Designing a nanobody against a Thermofilum Mrr domain protein

An arginine juts from one strand of this target, a restriction endonuclease type IV Mrr domain-containing protein from Thermofilum sp., with greasy side chains and glutamates nearby. None of these binders has been made or assayed, so structures and outcomes alike are computed.

Target: MVADLSPLYAVKATLEKSGFKVLENPTIRGLSGFEHGFDFVAIKEGRRIAISIKRAEPLPIALELAKALDVEDEVIIAVYGTLPFGLQAPGNKGRVKLVEFLEASELEEKLLDALA

Starting nanobody: QVQLVESGGGSVQAGGSLRLSCAASGNTSSLKTMGWFRQAPGKEREGVAALYGGDEVTYYADSVKGRFTVSLDNAKNTVYLQMNSLKPEDTALYYCAAHGKVSLDFLDYADLVDYWGQGTQVTVSA

Computed backbone of the complex, before any changes:
Amino acid sequence: MVADLSPLYAVKATLEKSGFKVLENPTIRGLSGFEHGFDFVAIKEGRRIAISIKRAEPLPIALELAKALDVEDEVIIAVYGTLPFGLQAPGNKGRVKLVEFLEASELEEKLLDALA
Amino acid sequence: QVQLVESGGGSVQAGGSLRLSCAASGNTSSLKTMGWFRQAPGKEREGVAALYGGDEVTYYADSVKGRFTVSLDNAKNTVYLQMNSLKPEDTALYYCAAHGKVSLDFLDYADLVDYWGQGTQVTVSA
Repeated sequence: MVADLSPLYAVKATLEKSGFKVLENPTIRGLSGFEHGFDFVAIKEGRRIAISIKRAEPLPIALELAKALDVEDEVIIAVYGTLPFGLQAPGNKGRVKLVEFLEASELEEKLLDALA
Repeated sequence: QVQLVESGGGSVQAGGSLRLSCAASGNTSSLKTMGWFRQAPGKEREGVAALYGGDEVTYYADSVKGRFTVSLDNAKNTVYLQMNSLKPEDTALYYCAAHGKVSLDFLDYADLVDYWGQGTQVTVSA
């Protein structure tokens, strides 16, 4: 590796390589009426996926899960680190997925699995 | 500190075409979402078409898909709405609208709009 890739770059590059158009720093209005910000939205022929990258910290993850429950979009939360016990209840299947990683180099494979 | 000025409205018979223009001036680099809303007499203002990330992504109301095209000329800071196969139900006051963030629900919520134009009338006769 000539240089370490940031998680943001790795996520965006993977989405684009998969044929998605990627918009940065989008907002989506939730069912509650609140506007929720995400790091990316990926769009491909009727599929719309909101993506956030978070450290594996209980509060930021809990808040991001609450945002994901308030929108109707597919949501992928890429988590840097290992989630505490109790916060691993949601799997990477269904509408809302958590994807754990320790290095940006892991994101391509893990994101491709979550996109499938 | 953004001003939006629409032009190109007018009267046309059903089946005809019109092209609306919206010239943006001021701090236009702050805009991330731009598009068009319309308001027919006695109705609420509704979203028509939007573009995000320049013109990388466009969205349209179901009632205009396939007939209307939104586009952007970055060099002129001008957003266009090409309206083809016009119907009497397209008669409305058309507003240019802009927002400082990439808001994917822009067309669904007029309260998300940061800047409005004054509107340009489109009248489609049977």

Numbering is sequential along each chain. The arginine is the target's R29, and the nanobody approaches this site with its CDR2 and CDR3 loops. Every substitution is in the nanobody, and each variant is compared with the template, the best design so far.

1. What does Y52R+Y109N do to the starting design? Predicted affinity is much lower, and the complex cannot be modelled reliably. Y52 in CDR2 rests on the target's L23, and Y109 in CDR3 on its R29. Losing either ring's broad surface could be responsible.

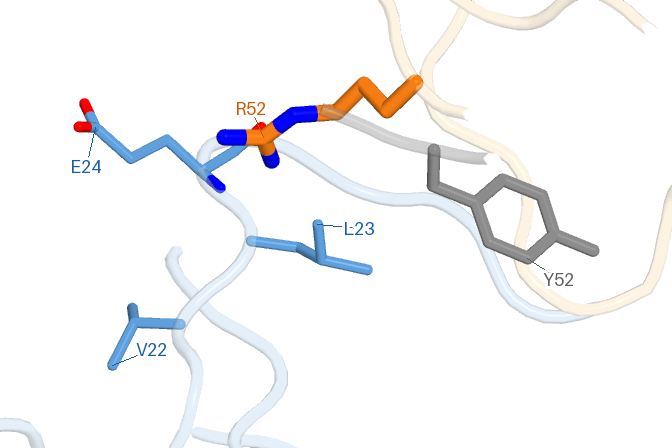
Y52R beside target V22, L23 and E24, with the old side chain gray, the new one orange and target residues blue. These views use one predicted model apiece and draw its polar contacts as dashes; only those that persist from model to model count as bonds in the text.

2. How does V57S+S103R fare? It gives much lower predicted affinity, with no dependable pose. V57 in CDR2 lies against target K21, L23 and I43, which a small, polar serine would cover poorly. S103 in CDR3 only grazes target T27 and E35, and arginine there might be repelled by R29.

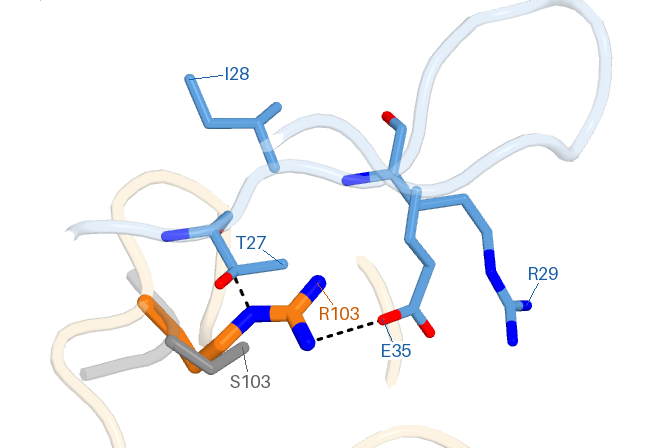
S103R with target T27, I28, R29 and E35.

3. And S103N+L104V+Y109R? Predicted affinity is far lower, and the placement is uncertain. In CDR3, L104 hydrogen-bonds backbone to backbone with target T27 and nestles against I28, V41 and R48. Valine may be too short for that pocket, while R109 would bring positive charge toward the target's R29.

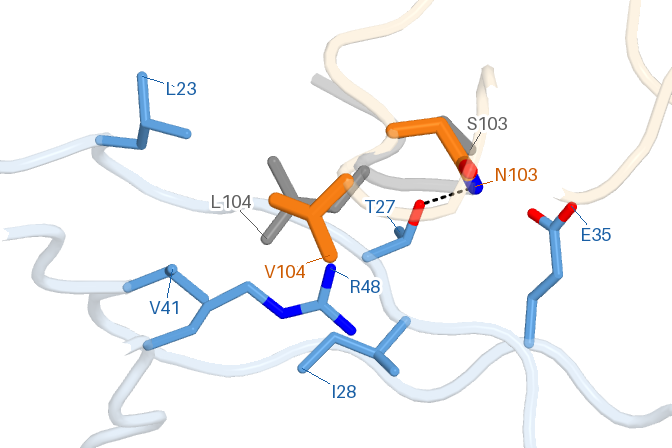
L104V and S103N near target T27, I28, V41 and R48.

4. What follows from Y109F+L112F? Much lower predicted affinity, without a trustworthy pose. Both original CDR3 side chains lean on target R29, and L112 also touches E35. The missing hydroxyl or the bulkier residue at 112 could matter, but the contacts do not say which.

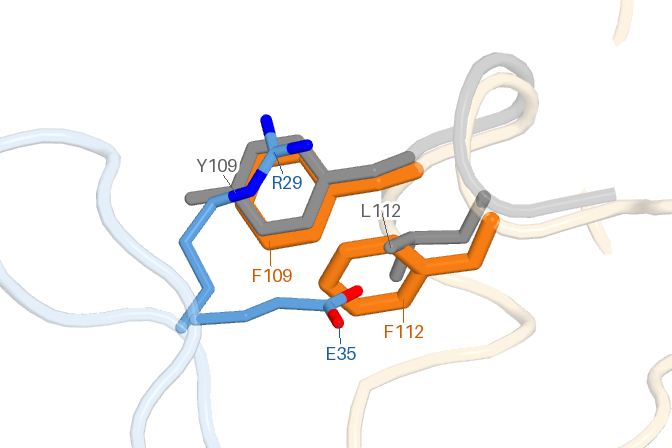
L112F and Y109F beside target R29 and E35.

5. Where does E56R+S103N+D105E lead? Predicted affinity ends up far lower, with no settled binding mode. E56 in CDR2 merely brushes target K21 and V22. D105 in CDR3 hydrogen-bonds to the target's R29 backbone and forms a salt bridge with R48. Glutamate keeps the charge but may overshoot that geometry.

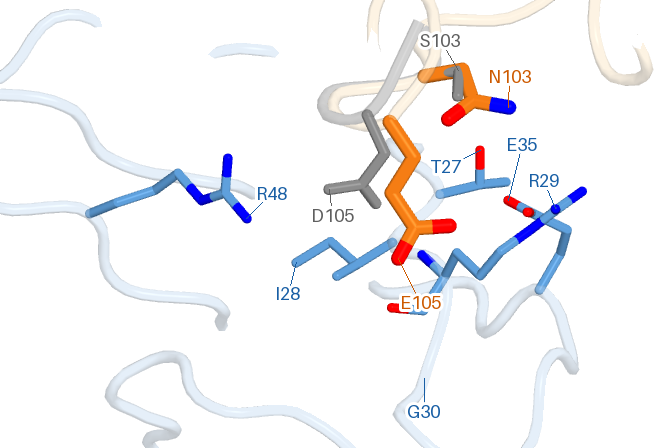
D105E and S103N, laid onto the earlier pose, near target T27, R29, E35 and R48.

6. What about Y52W+L104W? The complex becomes uncertain and predicted affinity is much lower. Tryptophans replace the tyrosine on target L23 and the leucine among I28, V41 and R48. The large, rigid ring at 104 plausibly overfills its pocket.

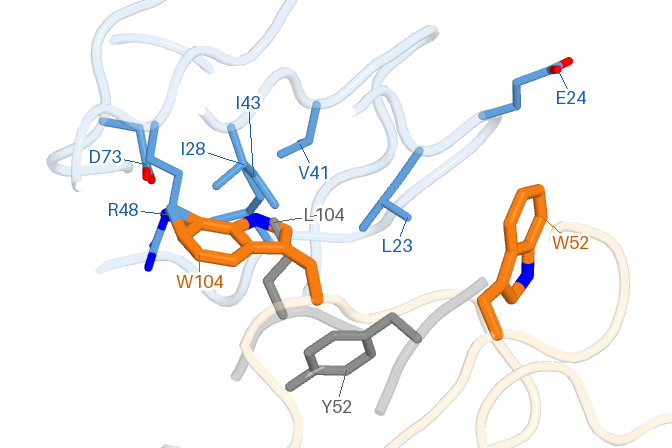
L104W and Y52W near target L23, I28, V41 and R48.

7. What happens with H99R+D105N? Predicted affinity is much higher, and this variant becomes the template. H99 in CDR3 had no lasting contact, whereas R99 forms a salt bridge with target E35. N105 gives up the bridge to R48, keeps the R29 backbone bond and also meets I28. The binder's Y59 now touches R48, and L104 adds contact with P26 and a backbone hydrogen bond to R48, though L112 leaves E35. Both substitutions make the loop more positive, which may suit E35.

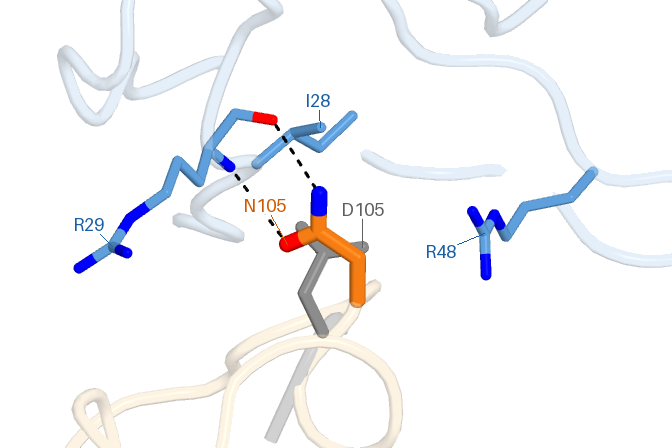
D105N with target I28, R29 and R48.

8. How does V102F+S103N compare? Its predicted affinity is lower. In CDR3, F102 still covers target L23 and P26 and pairs with the T27 backbone, but loses valine's additional bond to T27. The binder's Y52 also leaves L23. N103 gains hydrogen bonds to T27 and E35, so crowding by the ring may outweigh them.

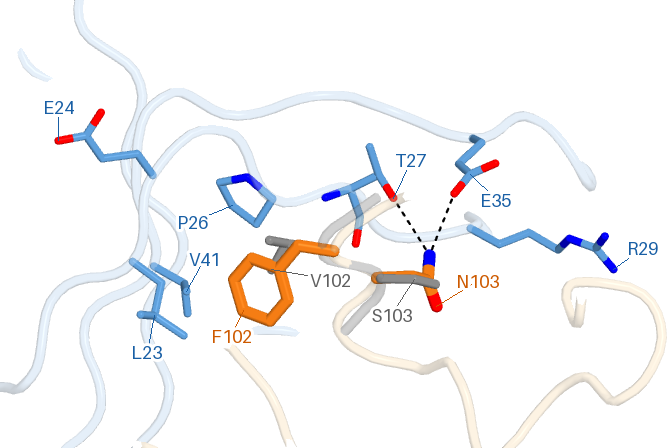
V102F and S103N near target L23, P26, T27 and E35.

9. What comes of Y59R+L112I? Predicted affinity is lower. In CDR2, a tyrosine resting on target R48 becomes a like charge beside it, probably a repulsive one. Meanwhile I112 scarcely reaches R29, where leucine made firm contact.

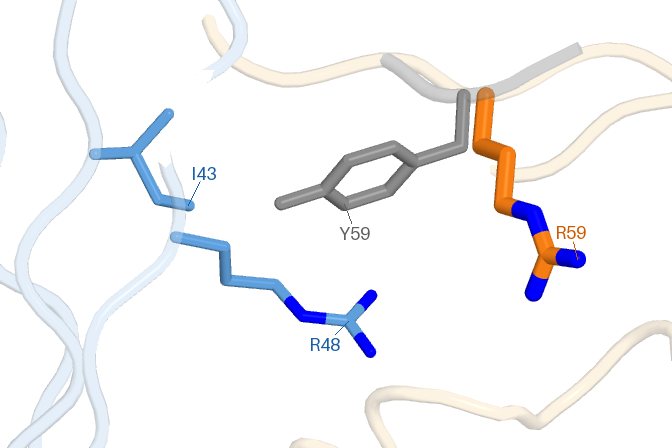
Y59R beside target I43 and R48.

10. What is the effect of L104K+N105R+L112Y? Far lower predicted affinity, and no convincing pose. Lysine would carry charge into the greasy pocket beside target R48, and arginine at 105 would approach R29. Tyrosine also adds bulk against R29, so several causes are plausible.

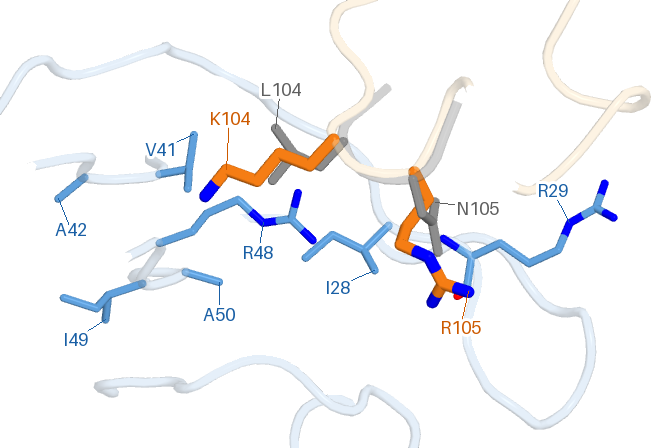
L104K and N105R, laid onto the earlier pose, near target I28, R29, V41 and R48.

11. How about V57G+N105D+L112S? Predicted affinity comes out much lower. G57 abandons target K21, L23 and I43, and S112 hardly meets R29. The restored D105 keeps asparagine's contacts but puts negative charge near E35. Although Y52 picks up I43, Y59 loses R48. Lost packing and repulsion probably both contribute.

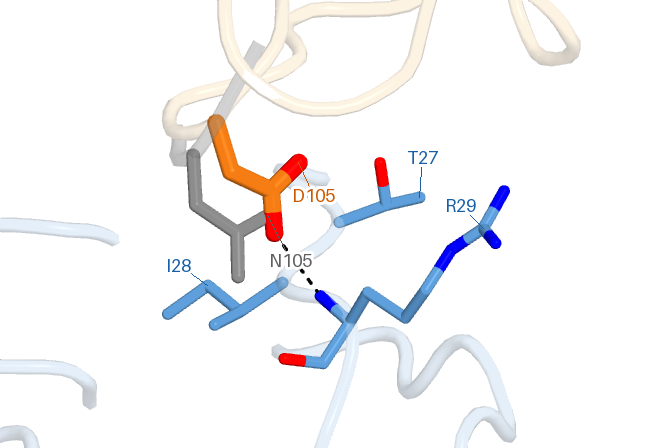
N105D with target T27, I28 and R29.

12. What does Y59W+R99D bring? A much lower predicted affinity. W59 shifts from target R48 to G46, and D99 has no stable partner. The salt bridge to the target's E35 is gone, which suggests that positive charge at 99 is valuable.

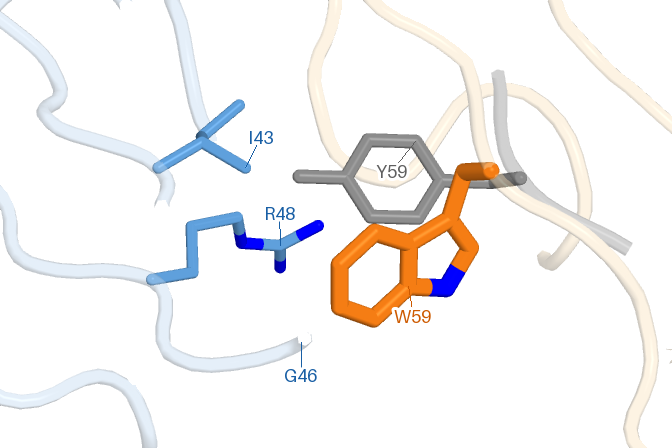
Y59W near target I43, G46 and R48.

13. And L104M+D108R? Predicted affinity is higher, so both substitutions enter the template. M104 retains all of leucine's contacts and extends to target L23, as a long, flexible, nonpolar chain can. In CDR3, D108 had no regular partner, but R108 forms a salt bridge with E72 in a target loop. Either gain could explain the result.

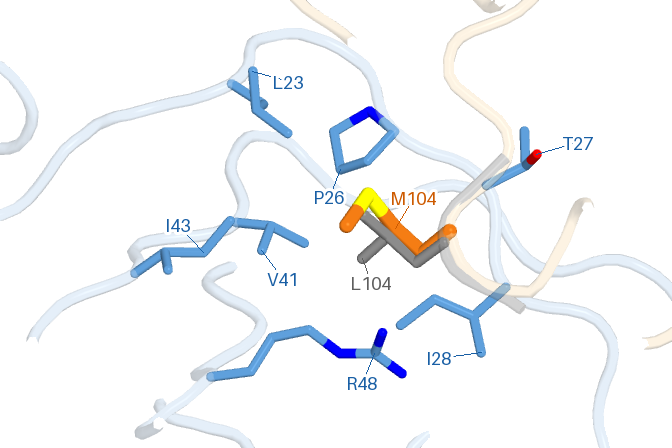
L104M among target L23, P26, I28, V41 and R48.

14. How does N105W+L112Y turn out? Predicted affinity is much lower, and the pose is unreliable. In the template, N105 bonds to the target's R29 backbone and L112 lies against R29 and, once more, E35. Large rings may not fit so closely around that arginine.

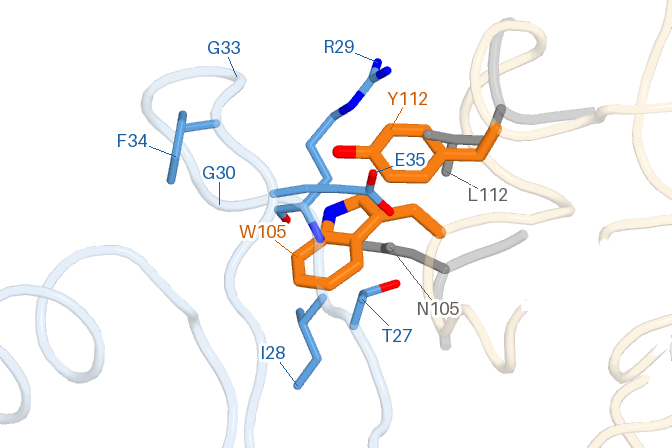
N105W and L112Y, laid onto the earlier pose, near target I28, R29 and E35.

15. What about R108Y+D111N? This pair has lower predicted affinity. Y108 loses the salt bridge to target E72. At CDR3 position 111, the bridge to R29 becomes a neutral hydrogen bond, and L112 slips off R29. Weaker charge pairing is the likely cost.

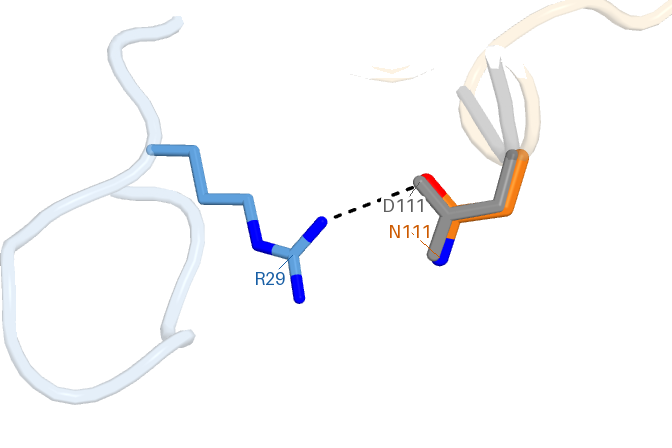
D111N beside target R29.

16. Where does K101T+V102I+S103E lead? To higher predicted affinity and a new template. T101 in CDR3 drops lysine's faint touch on target T27 and E35, while I102 preserves valine's contacts. E103 lies along T27, I28 and R29, hydrogen-bonding to T27 and the R29 backbone. These gains may offset both its like charge near E35 and N105's lost packing on I28 and R29.

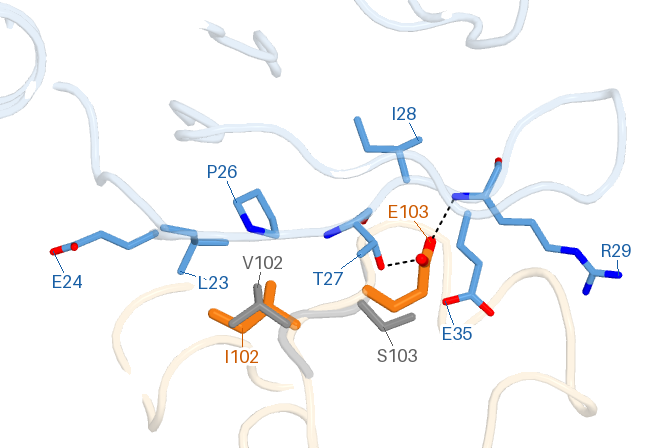
V102I and S103E near target L23, P26, T27, R29 and E35.

17. What happens with R99L+I102R? Predicted affinity is far lower, with no credible placement. Leucine cannot form the salt bridge to target E35, and arginine at 102 would set a charge on nonpolar L23 and P26.

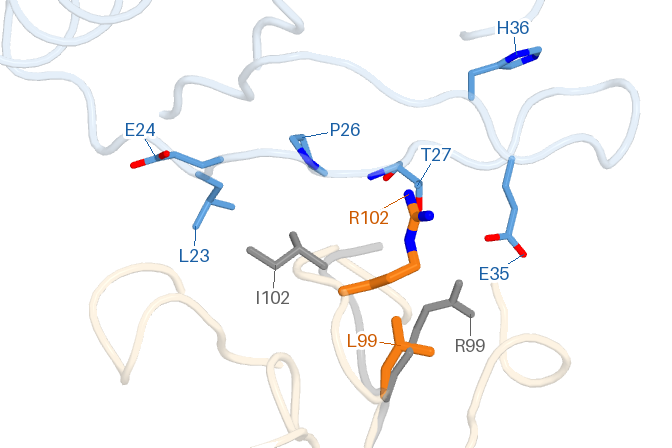
I102R and R99L, laid onto the earlier pose, near target L23, P26 and E35.

18. How does Y52W+V57Y+E103T fare? Predicted affinity is lower. W52 still rests on target L23, but Y57 keeps only I43, and T103 only a hydrogen bond to T27. I102 loses a bond to T27 too. New contacts from T101 to T27 and N105 to I28 apparently fail to compensate.

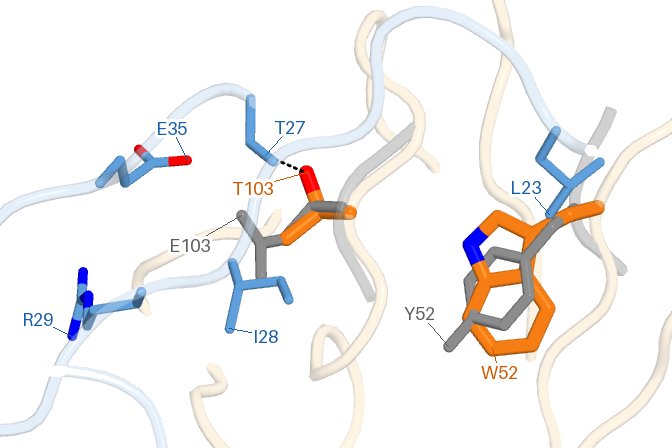
E103T and Y52W near target L23, T27, I28 and R29.

The best design is variant 16, which carries H99R+K101T+V102I+S103E+L104M+D105N+D108R. Its interface is modelled with confidence, and its predicted affinity is much higher than the starting design's.

Final nanobody: QVQLVESGGGSVQAGGSLRLSCAASGNTSSLKTMGWFRQAPGKEREGVAALYGGDEVTYYADSVKGRFTVSLDNAKNTVYLQMNSLKPEDTALYYCAARGTIEMNFLRYADLVDYWGQGTQVTVSA

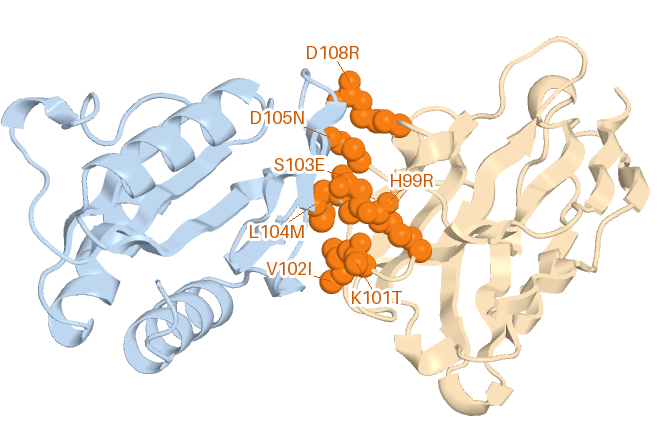
The whole final complex, with the target pale blue, the binder pale orange and side chains that differ from the start as orange spheres.

What does this target want from a binder? The predictions favor a CDR3 whose backbone pairs with target T27 at positions 102 and 104. They favor valine or isoleucine at 102, over L23 and P26, and methionine or leucine at 104, against I28, V41 and R48. Binder E103 and N105 hydrogen-bond to the R29 backbone, while Y109, D111 and L112 surround that arginine. Arginines at 99 and 108 pair with the target's E35 and E72. In CDR2, Y52 and V57 cover the patch around L23.

Substitutions always came in groups, so individual preferences remain inferences. With that caution, the predictions favor avoiding rings or positive charges at 102, 104 and 105, rings at 112, a smaller side chain at 57, and the loss of the salt bridges from 99, 108 and 111.